Client: The target is the PurS subunit of phosphoribosylformylglycinamidine synthase, from Clostridia.

Target sequence: MFEARIYISLKKGILDLEGKTVKHGLKSLGYDQVEDVKTGKYLVLTLSTADRSAAEQAVEEMCEKLLVNKVMEEYTFELREVEE

Starting nanobody: QVQLQESGGGLVQAGGSLRLSCAASGYTVSDYSNGWYRQAPGKEREFVAAILRSGFTAYADSVKGRFTISRDNAKNTVYLQMNSLKPEDTAVYYCAAQDSGLPSQLYWGQGTQVTVSS

Consultant: The structures and binding effects here are model predictions, so experiments might show something different.

Client: Numbering each chain sequentially, what does Gln98→Lys do in the binder's CDR3?

Consultant: Predicted binding is essentially unchanged. Gln98 rests against the target's helix at Leu17 and Glu18 and hydrogen-bonds to their backbone. The lysine variant has no reliable pose, so its contacts are unknown. The starting design remains the current lead.

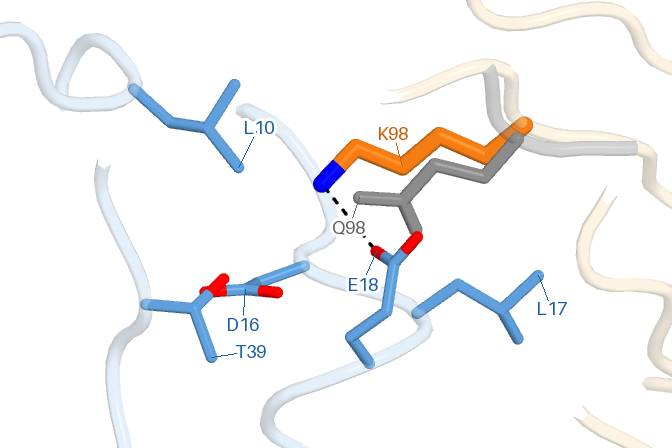
Gln98→Lys near the target's Asp16, Leu17 and Glu18, with the old side chain gray, the new one orange and target residues blue. These views use one predicted model apiece and draw its polar contacts as dashes; the discussion ignores those that don't recur across predictions.

Client: What about Leu106→Ser, also in CDR3?

Consultant: Computed binding goes down. Leu106 lies against the target's Met72, and a small polar serine probably cannot supply that hydrophobic contact, though the variant's placement is uncertain.

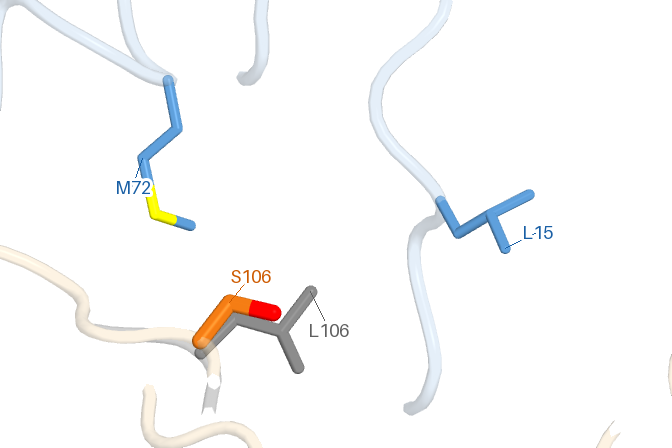
Leu106→Ser beside the target's Leu15 and Met72.

Client: And Leu52→Tyr in CDR2?

Consultant: This reduces predicted binding. Leu52 fits against Glu18 and Thr21 on the target's helix. An aromatic ring may be too bulky there, but there is no dependable pose to confirm it.

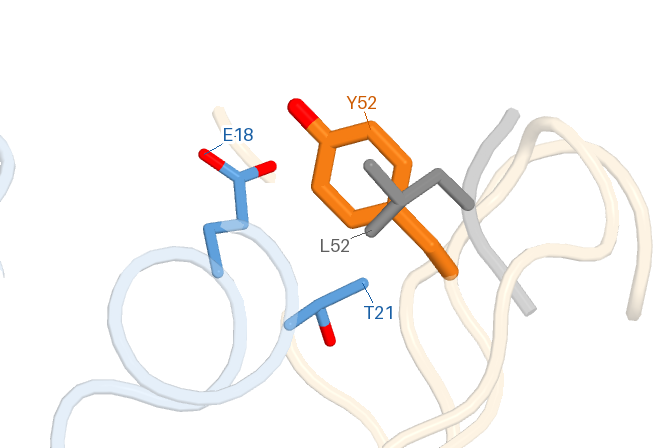
Leu52→Tyr with the target's Glu18 and Thr21.

Client: How does its neighbor fare with Arg53→Phe?

Consultant: Predicted binding is reduced. Arg53 forms a salt bridge with the target's Glu18, which phenylalanine cannot do. A nonpolar ring may suit that acidic spot poorly, though where it settles is unclear.

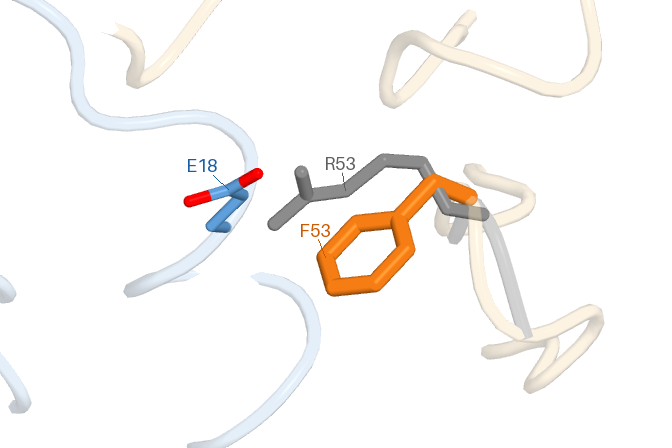
Arg53→Phe and the target's Glu18.

Client: What happens with Gly35→Asp in CDR1?

Consultant: Computed binding drops. Gly35 only grazes the target's Leu17. The variant cannot be placed with confidence, but adding bulk and charge beside a hydrophobic residue is a plausible cost.

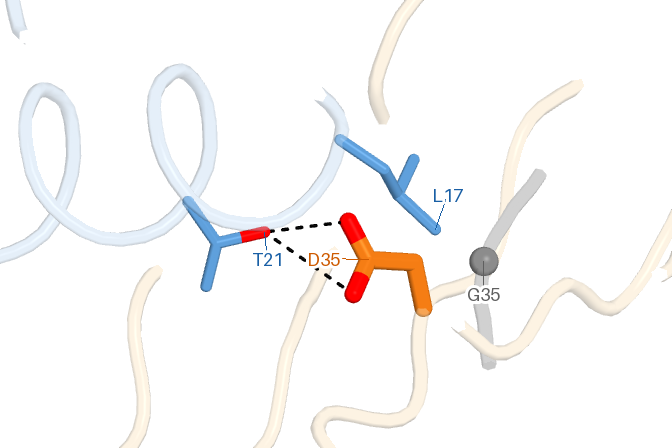
Gly35→Asp near the target's Leu17 and Thr21.

Client: And Leu102→Gln in CDR3?

Consultant: Here predicted binding falls. Leu102 covers Lys41 and Leu43 on a target strand. A polar amide probably matches the lysine's hydrocarbon stem and the leucine less well, although the new pose is unreliable. The starting design is still the current lead.

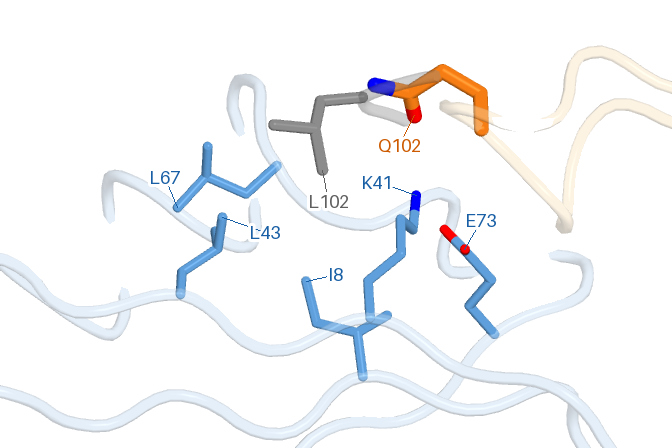
Leu102→Gln, laid onto the earlier design's pose, with the target's Lys41, Leu43 and nearby residues.

Client: The next step combines Ala50→Gly in CDR2 with Leu106→Tyr. What comes of it?

Consultant: Predicted binding is greatly improved, and this becomes the current lead. Ala50 presses on the target's Leu17 and Thr21, whereas glycine hardly reaches them. Tyr106 keeps the contact with the target's Met72. In the binder's framework, Phe47 now meets the target's Thr21 and Asp61 forms a salt bridge with its Lys27, while the binder's Phe56 leaves Thr21. Removing a methyl group may let the helix settle differently, but this step cannot divide the credit between the replacements.

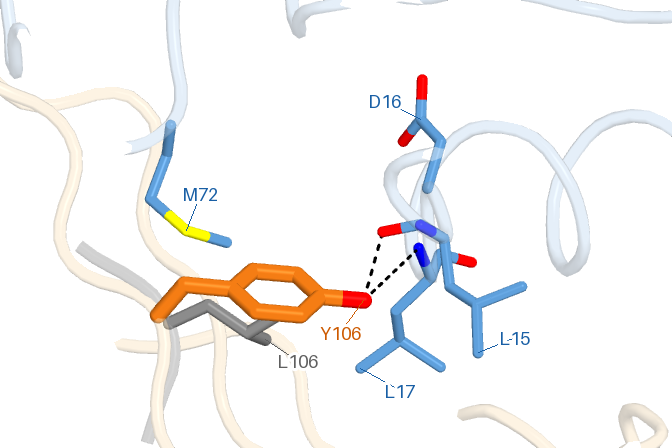
Leu106→Tyr among the target's Leu15, Asp16, Leu17 and Met72.

Client: On that design, what does Gly101→Gln do in CDR3?

Consultant: Computed binding goes down. Gly101 makes a backbone hydrogen bond to the target's Lys41, which glutamine merely brushes. Despite new contacts elsewhere, the binder's Leu102 also loses Lys41, and the salt bridge to the target's Lys27 disappears. The loop may need glycine's backbone freedom.

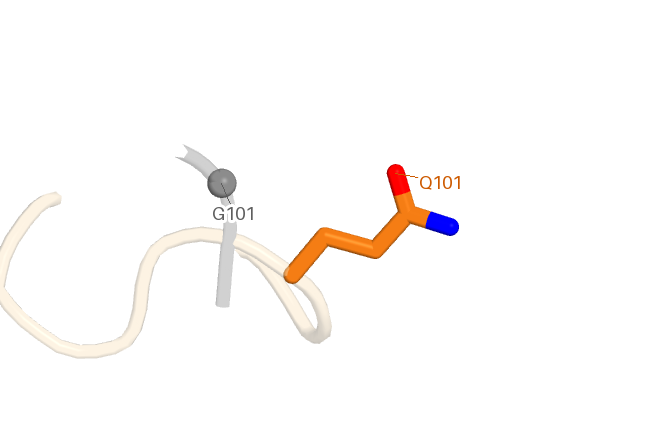
Close-up of Gly101→Gln, with no target residue near enough to draw.

Client: How about Gly50→Ala together with Gln98→Tyr?

Consultant: Predicted binding is sharply reduced. Ala50 bears on the target's Leu17 again, while Tyr98 keeps the contact with Glu18 but lacks glutamine's hydrogen bond to the Leu17 backbone. The binder's Phe47 and Asp61 lose their recently gained contacts. Either replacement could be responsible, or both.

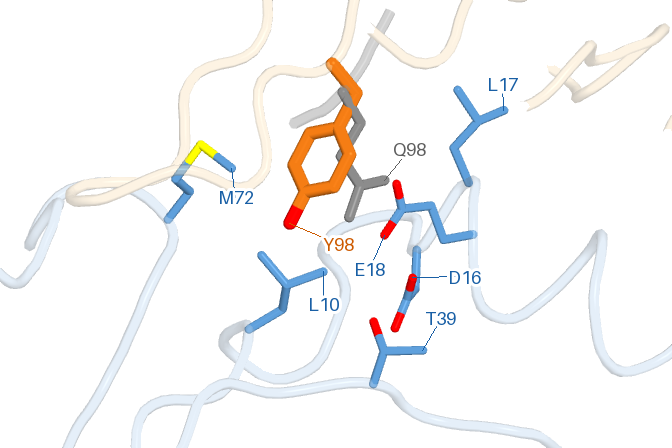
Gln98→Tyr with the target's Asp16, Leu17, Glu18 and nearby residues.

Client: What does Ser33→Val do in CDR1?

Consultant: Computed binding goes up, making this the current lead. Serine hydrogen-bonds to the target's Glu18; valine gives up that bond but nestles against both Glu18 and Leu17. Covering the leucine seems to be worth more than the polar bond. Nearby, the binder's Leu52 shifts from the target's Glu18 to Val22, and the binder's Arg53 regains its salt bridge with Glu18.

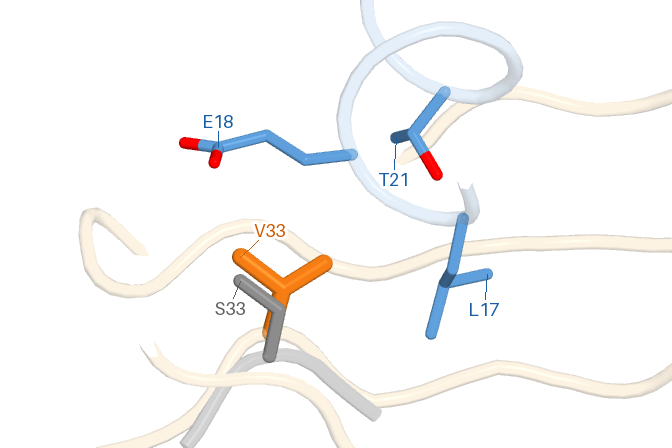
Ser33→Val beside the target's Leu17, Glu18 and Thr21.

Client: And Leu102→Tyr?

Consultant: That brings a large fall in predicted binding. Leucine lies across the target's Lys41 and Leu43, but tyrosine only skims Lys41. The salt bridges from the binder's Arg53 and Asp61 are lost too. Taken with the glutamine result, this suggests the strand favors a compact, nonpolar partner.

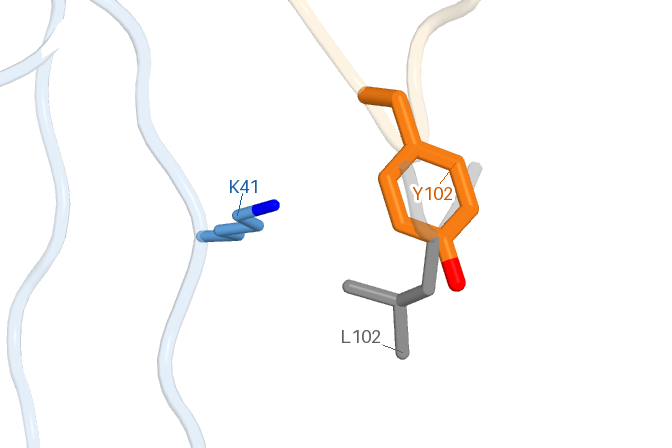
Leu102→Tyr near the target's Lys41, with the old binder laid onto the new pose.

Client: What does Gln98→Lys do on the current lead?

Consultant: Predicted binding is improved, so the replacement is kept. Here glutamine hydrogen-bonds to the target's Asp16 and the backbone of Leu17 and Glu18. Lysine instead lies against the target's Leu10, with no salt bridge. The binder's Tyr106 leaves Leu10, gaining contact with the target's Ile14 and Leu15 and a hydrogen bond to the Leu15 backbone. That rearrangement may outweigh the lost bonds, including those from the binder's Arg53 and Ser100 to Glu18. It could also explain why lysine makes no difference in the starting design, which lacks Tyr106.

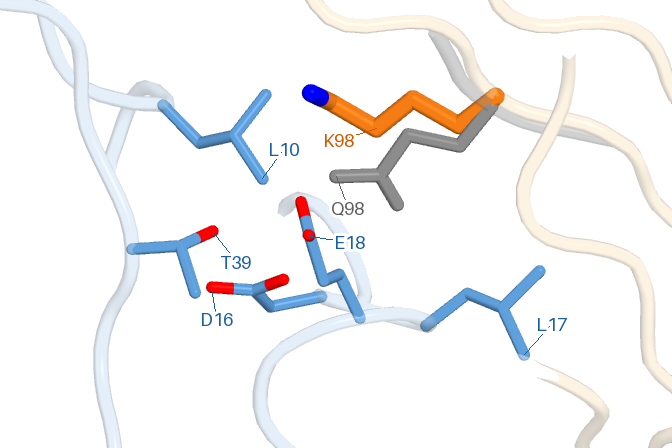
Gln98→Lys with the target's Leu10, Asp16, Leu17 and Glu18.

Client: What about Ala58→Gly in CDR2?

Consultant: Computed binding stays about level, and the current lead keeps alanine. Its methyl group contacts the target's Thr21 and His24, which glycine scarcely reaches, and in the variant the binder's Tyr106 loses its hold on the target's Leu17. The contacts do not explain why these losses cost so little.

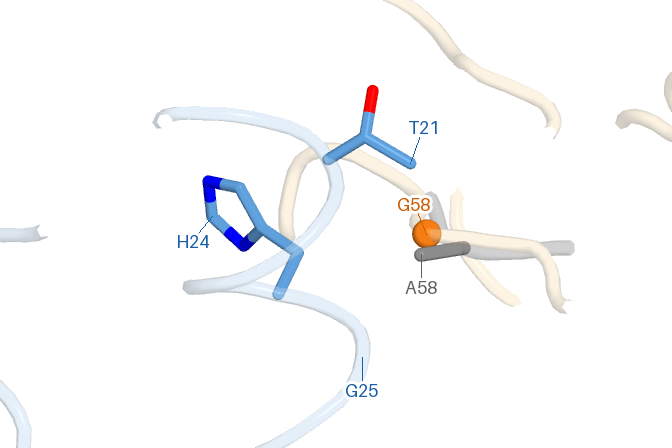
Ala58→Gly beside the target's Thr21, His24 and Gly25.

Client: And Gly101→Leu?

Consultant: Computed binding goes down steeply. The backbone hydrogen bond to the target's Lys41 survives, so the contacts offer no explanation. Since both glutamine and leucine do worse here, a side chain may strain the loop.

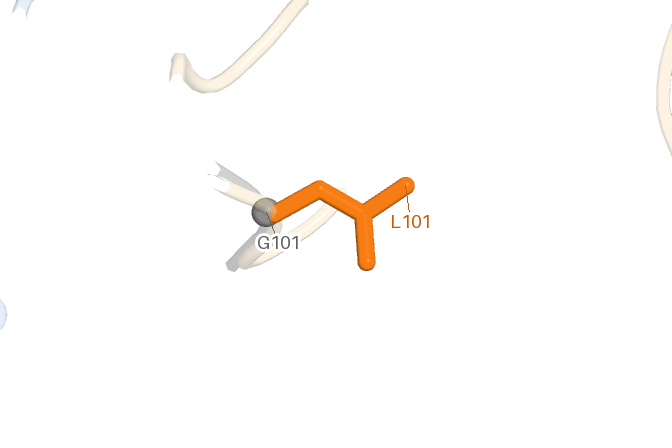
Close-up of Gly101→Leu, with no target residue close enough to appear.

Client: How does Ser104→Ala fare in CDR3?

Consultant: Predicted binding is about the same, so serine stays. Alanine loses the hydrogen bonds to the target's Lys41 and Glu73 but keeps the backbone bond to Asn69, while the binder's Leu102 picks up the target's Leu67. The hydroxyl apparently adds little, perhaps because water can satisfy those charged partners.

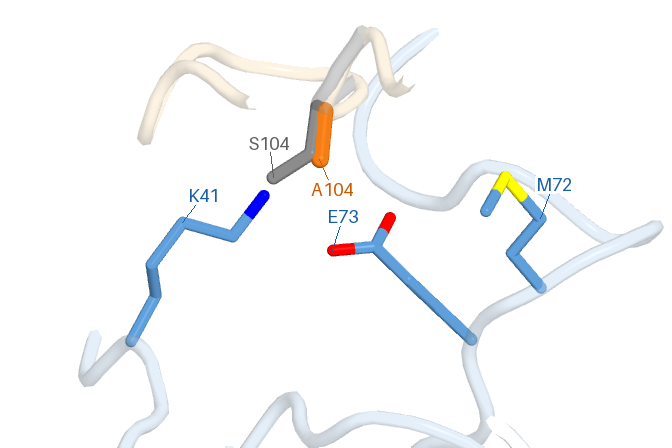
Ser104→Ala with the target's Lys41, Met72 and Glu73.

Client: What does Gly50→Ala do by itself?

Consultant: It greatly reduces predicted binding. Glycine just grazes the target's Thr21, whereas alanine presses on Leu17. The binder's Phe47 loses the target's Thr21, Leu52 loses its Val22, and Phe56 moves from its Leu29 to Thr21. A new salt bridge from the binder's Lys98 to the target's Glu18 does not compensate. This isolates glycine's value in the current lead and suggests that even a methyl group disturbs how the helix sits.

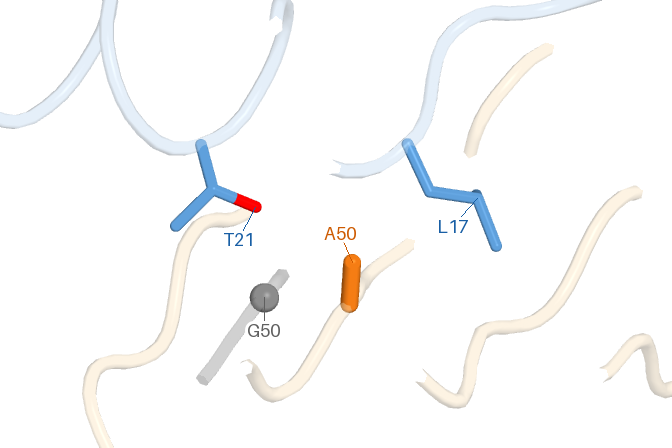
Gly50→Ala next to the target's Leu17 and Thr21.

Client: And Ser100→Pro in CDR3?

Consultant: Predicted binding is much reduced. Ser100 has only glancing contact with the target's Glu18 and Lys41, and the proline variant yields no trustworthy pose. Proline's rigid backbone may distort the loop leading into the binder's Gly101 and Leu102.

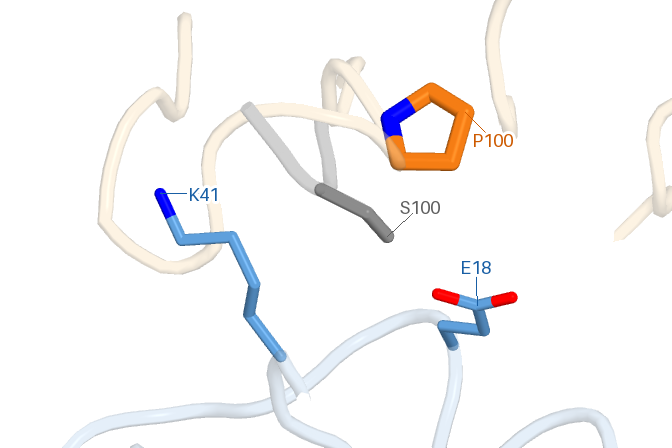
Ser100→Pro near the target's Glu18 and Lys41.

Client: What about Leu52→Phe?

Consultant: Computed binding falls a long way. Both side chains contact the target's Thr21 and Val22, and the binder's Lys98 and Ser100 even gain polar bonds to its Glu18. However, the binder's Phe56 loses the target's Leu29. That alone hardly explains so large a drop, but together with the tyrosine result it suggests a ring fits poorly here.

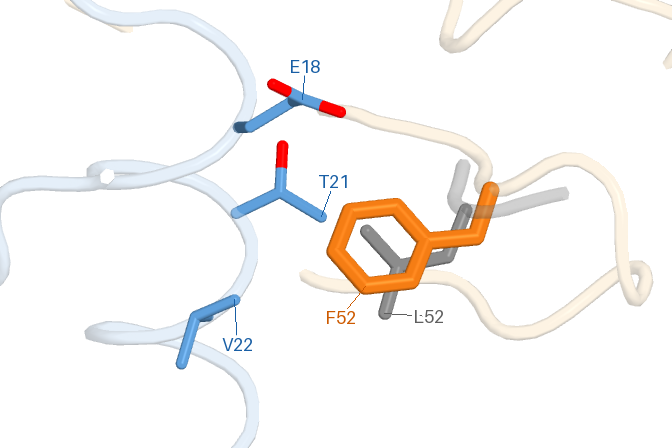
Leu52→Phe with the target's Glu18, Thr21 and Val22.

Client: Which design comes out best overall?

Consultant: The one carrying Ser33→Val, Ala50→Gly, Gln98→Lys and Leu106→Tyr. Its predicted binding is greatly improved over the start, with moderate confidence in the modelled interface.

Final sequence: QVQLQESGGGLVQAGGSLRLSCAASGYTVSDYVNGWYRQAPGKEREFVAGILRSGFTAYADSVKGRFTISRDNAKNTVYLQMNSLKPEDTAVYYCAAKDSGLPSQYYWGQGTQVTVSS

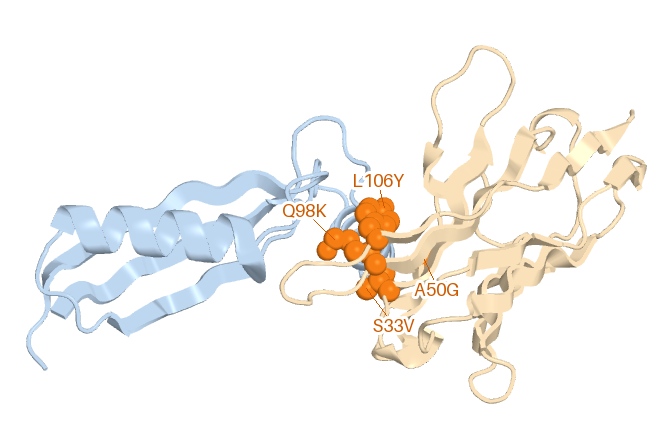
The whole final complex, with the target pale blue, the binder pale orange and the side chains that differ from the start as orange spheres.

Client: So what does this target want from a binder?

Consultant: The predictions favor mostly nonpolar cover for the target's Leu15 and the helix face from Leu17 to Leu29. The binder supplies it with Val33, Leu52, Phe56 and the framework aromatics Tyr37, Phe47 and Trp108, while Gly50 leaves room and Asp61 pairs with the target's Lys27.

In CDR3, they favor a flexible Gly101 and an aliphatic Leu102 against the target's Lys41 and Leu43. A large side chain suits binder position 106, where tyrosine spans the target's Ile14, Leu15, Leu17 and Met72, with Lys98 alongside on the target's Leu10. Binder positions 58 and 104 tolerate the smaller residues tried.

On the binder, the predictions argue against rings at 52, phenylalanine at 53, side chains at 50 or 101, aspartate at 35, proline at 100, glutamine or tyrosine at 102, and serine at 106. Extra polar bonds to the target's Glu18 do not reliably raise computed binding, and a close nonpolar fit appears to matter more.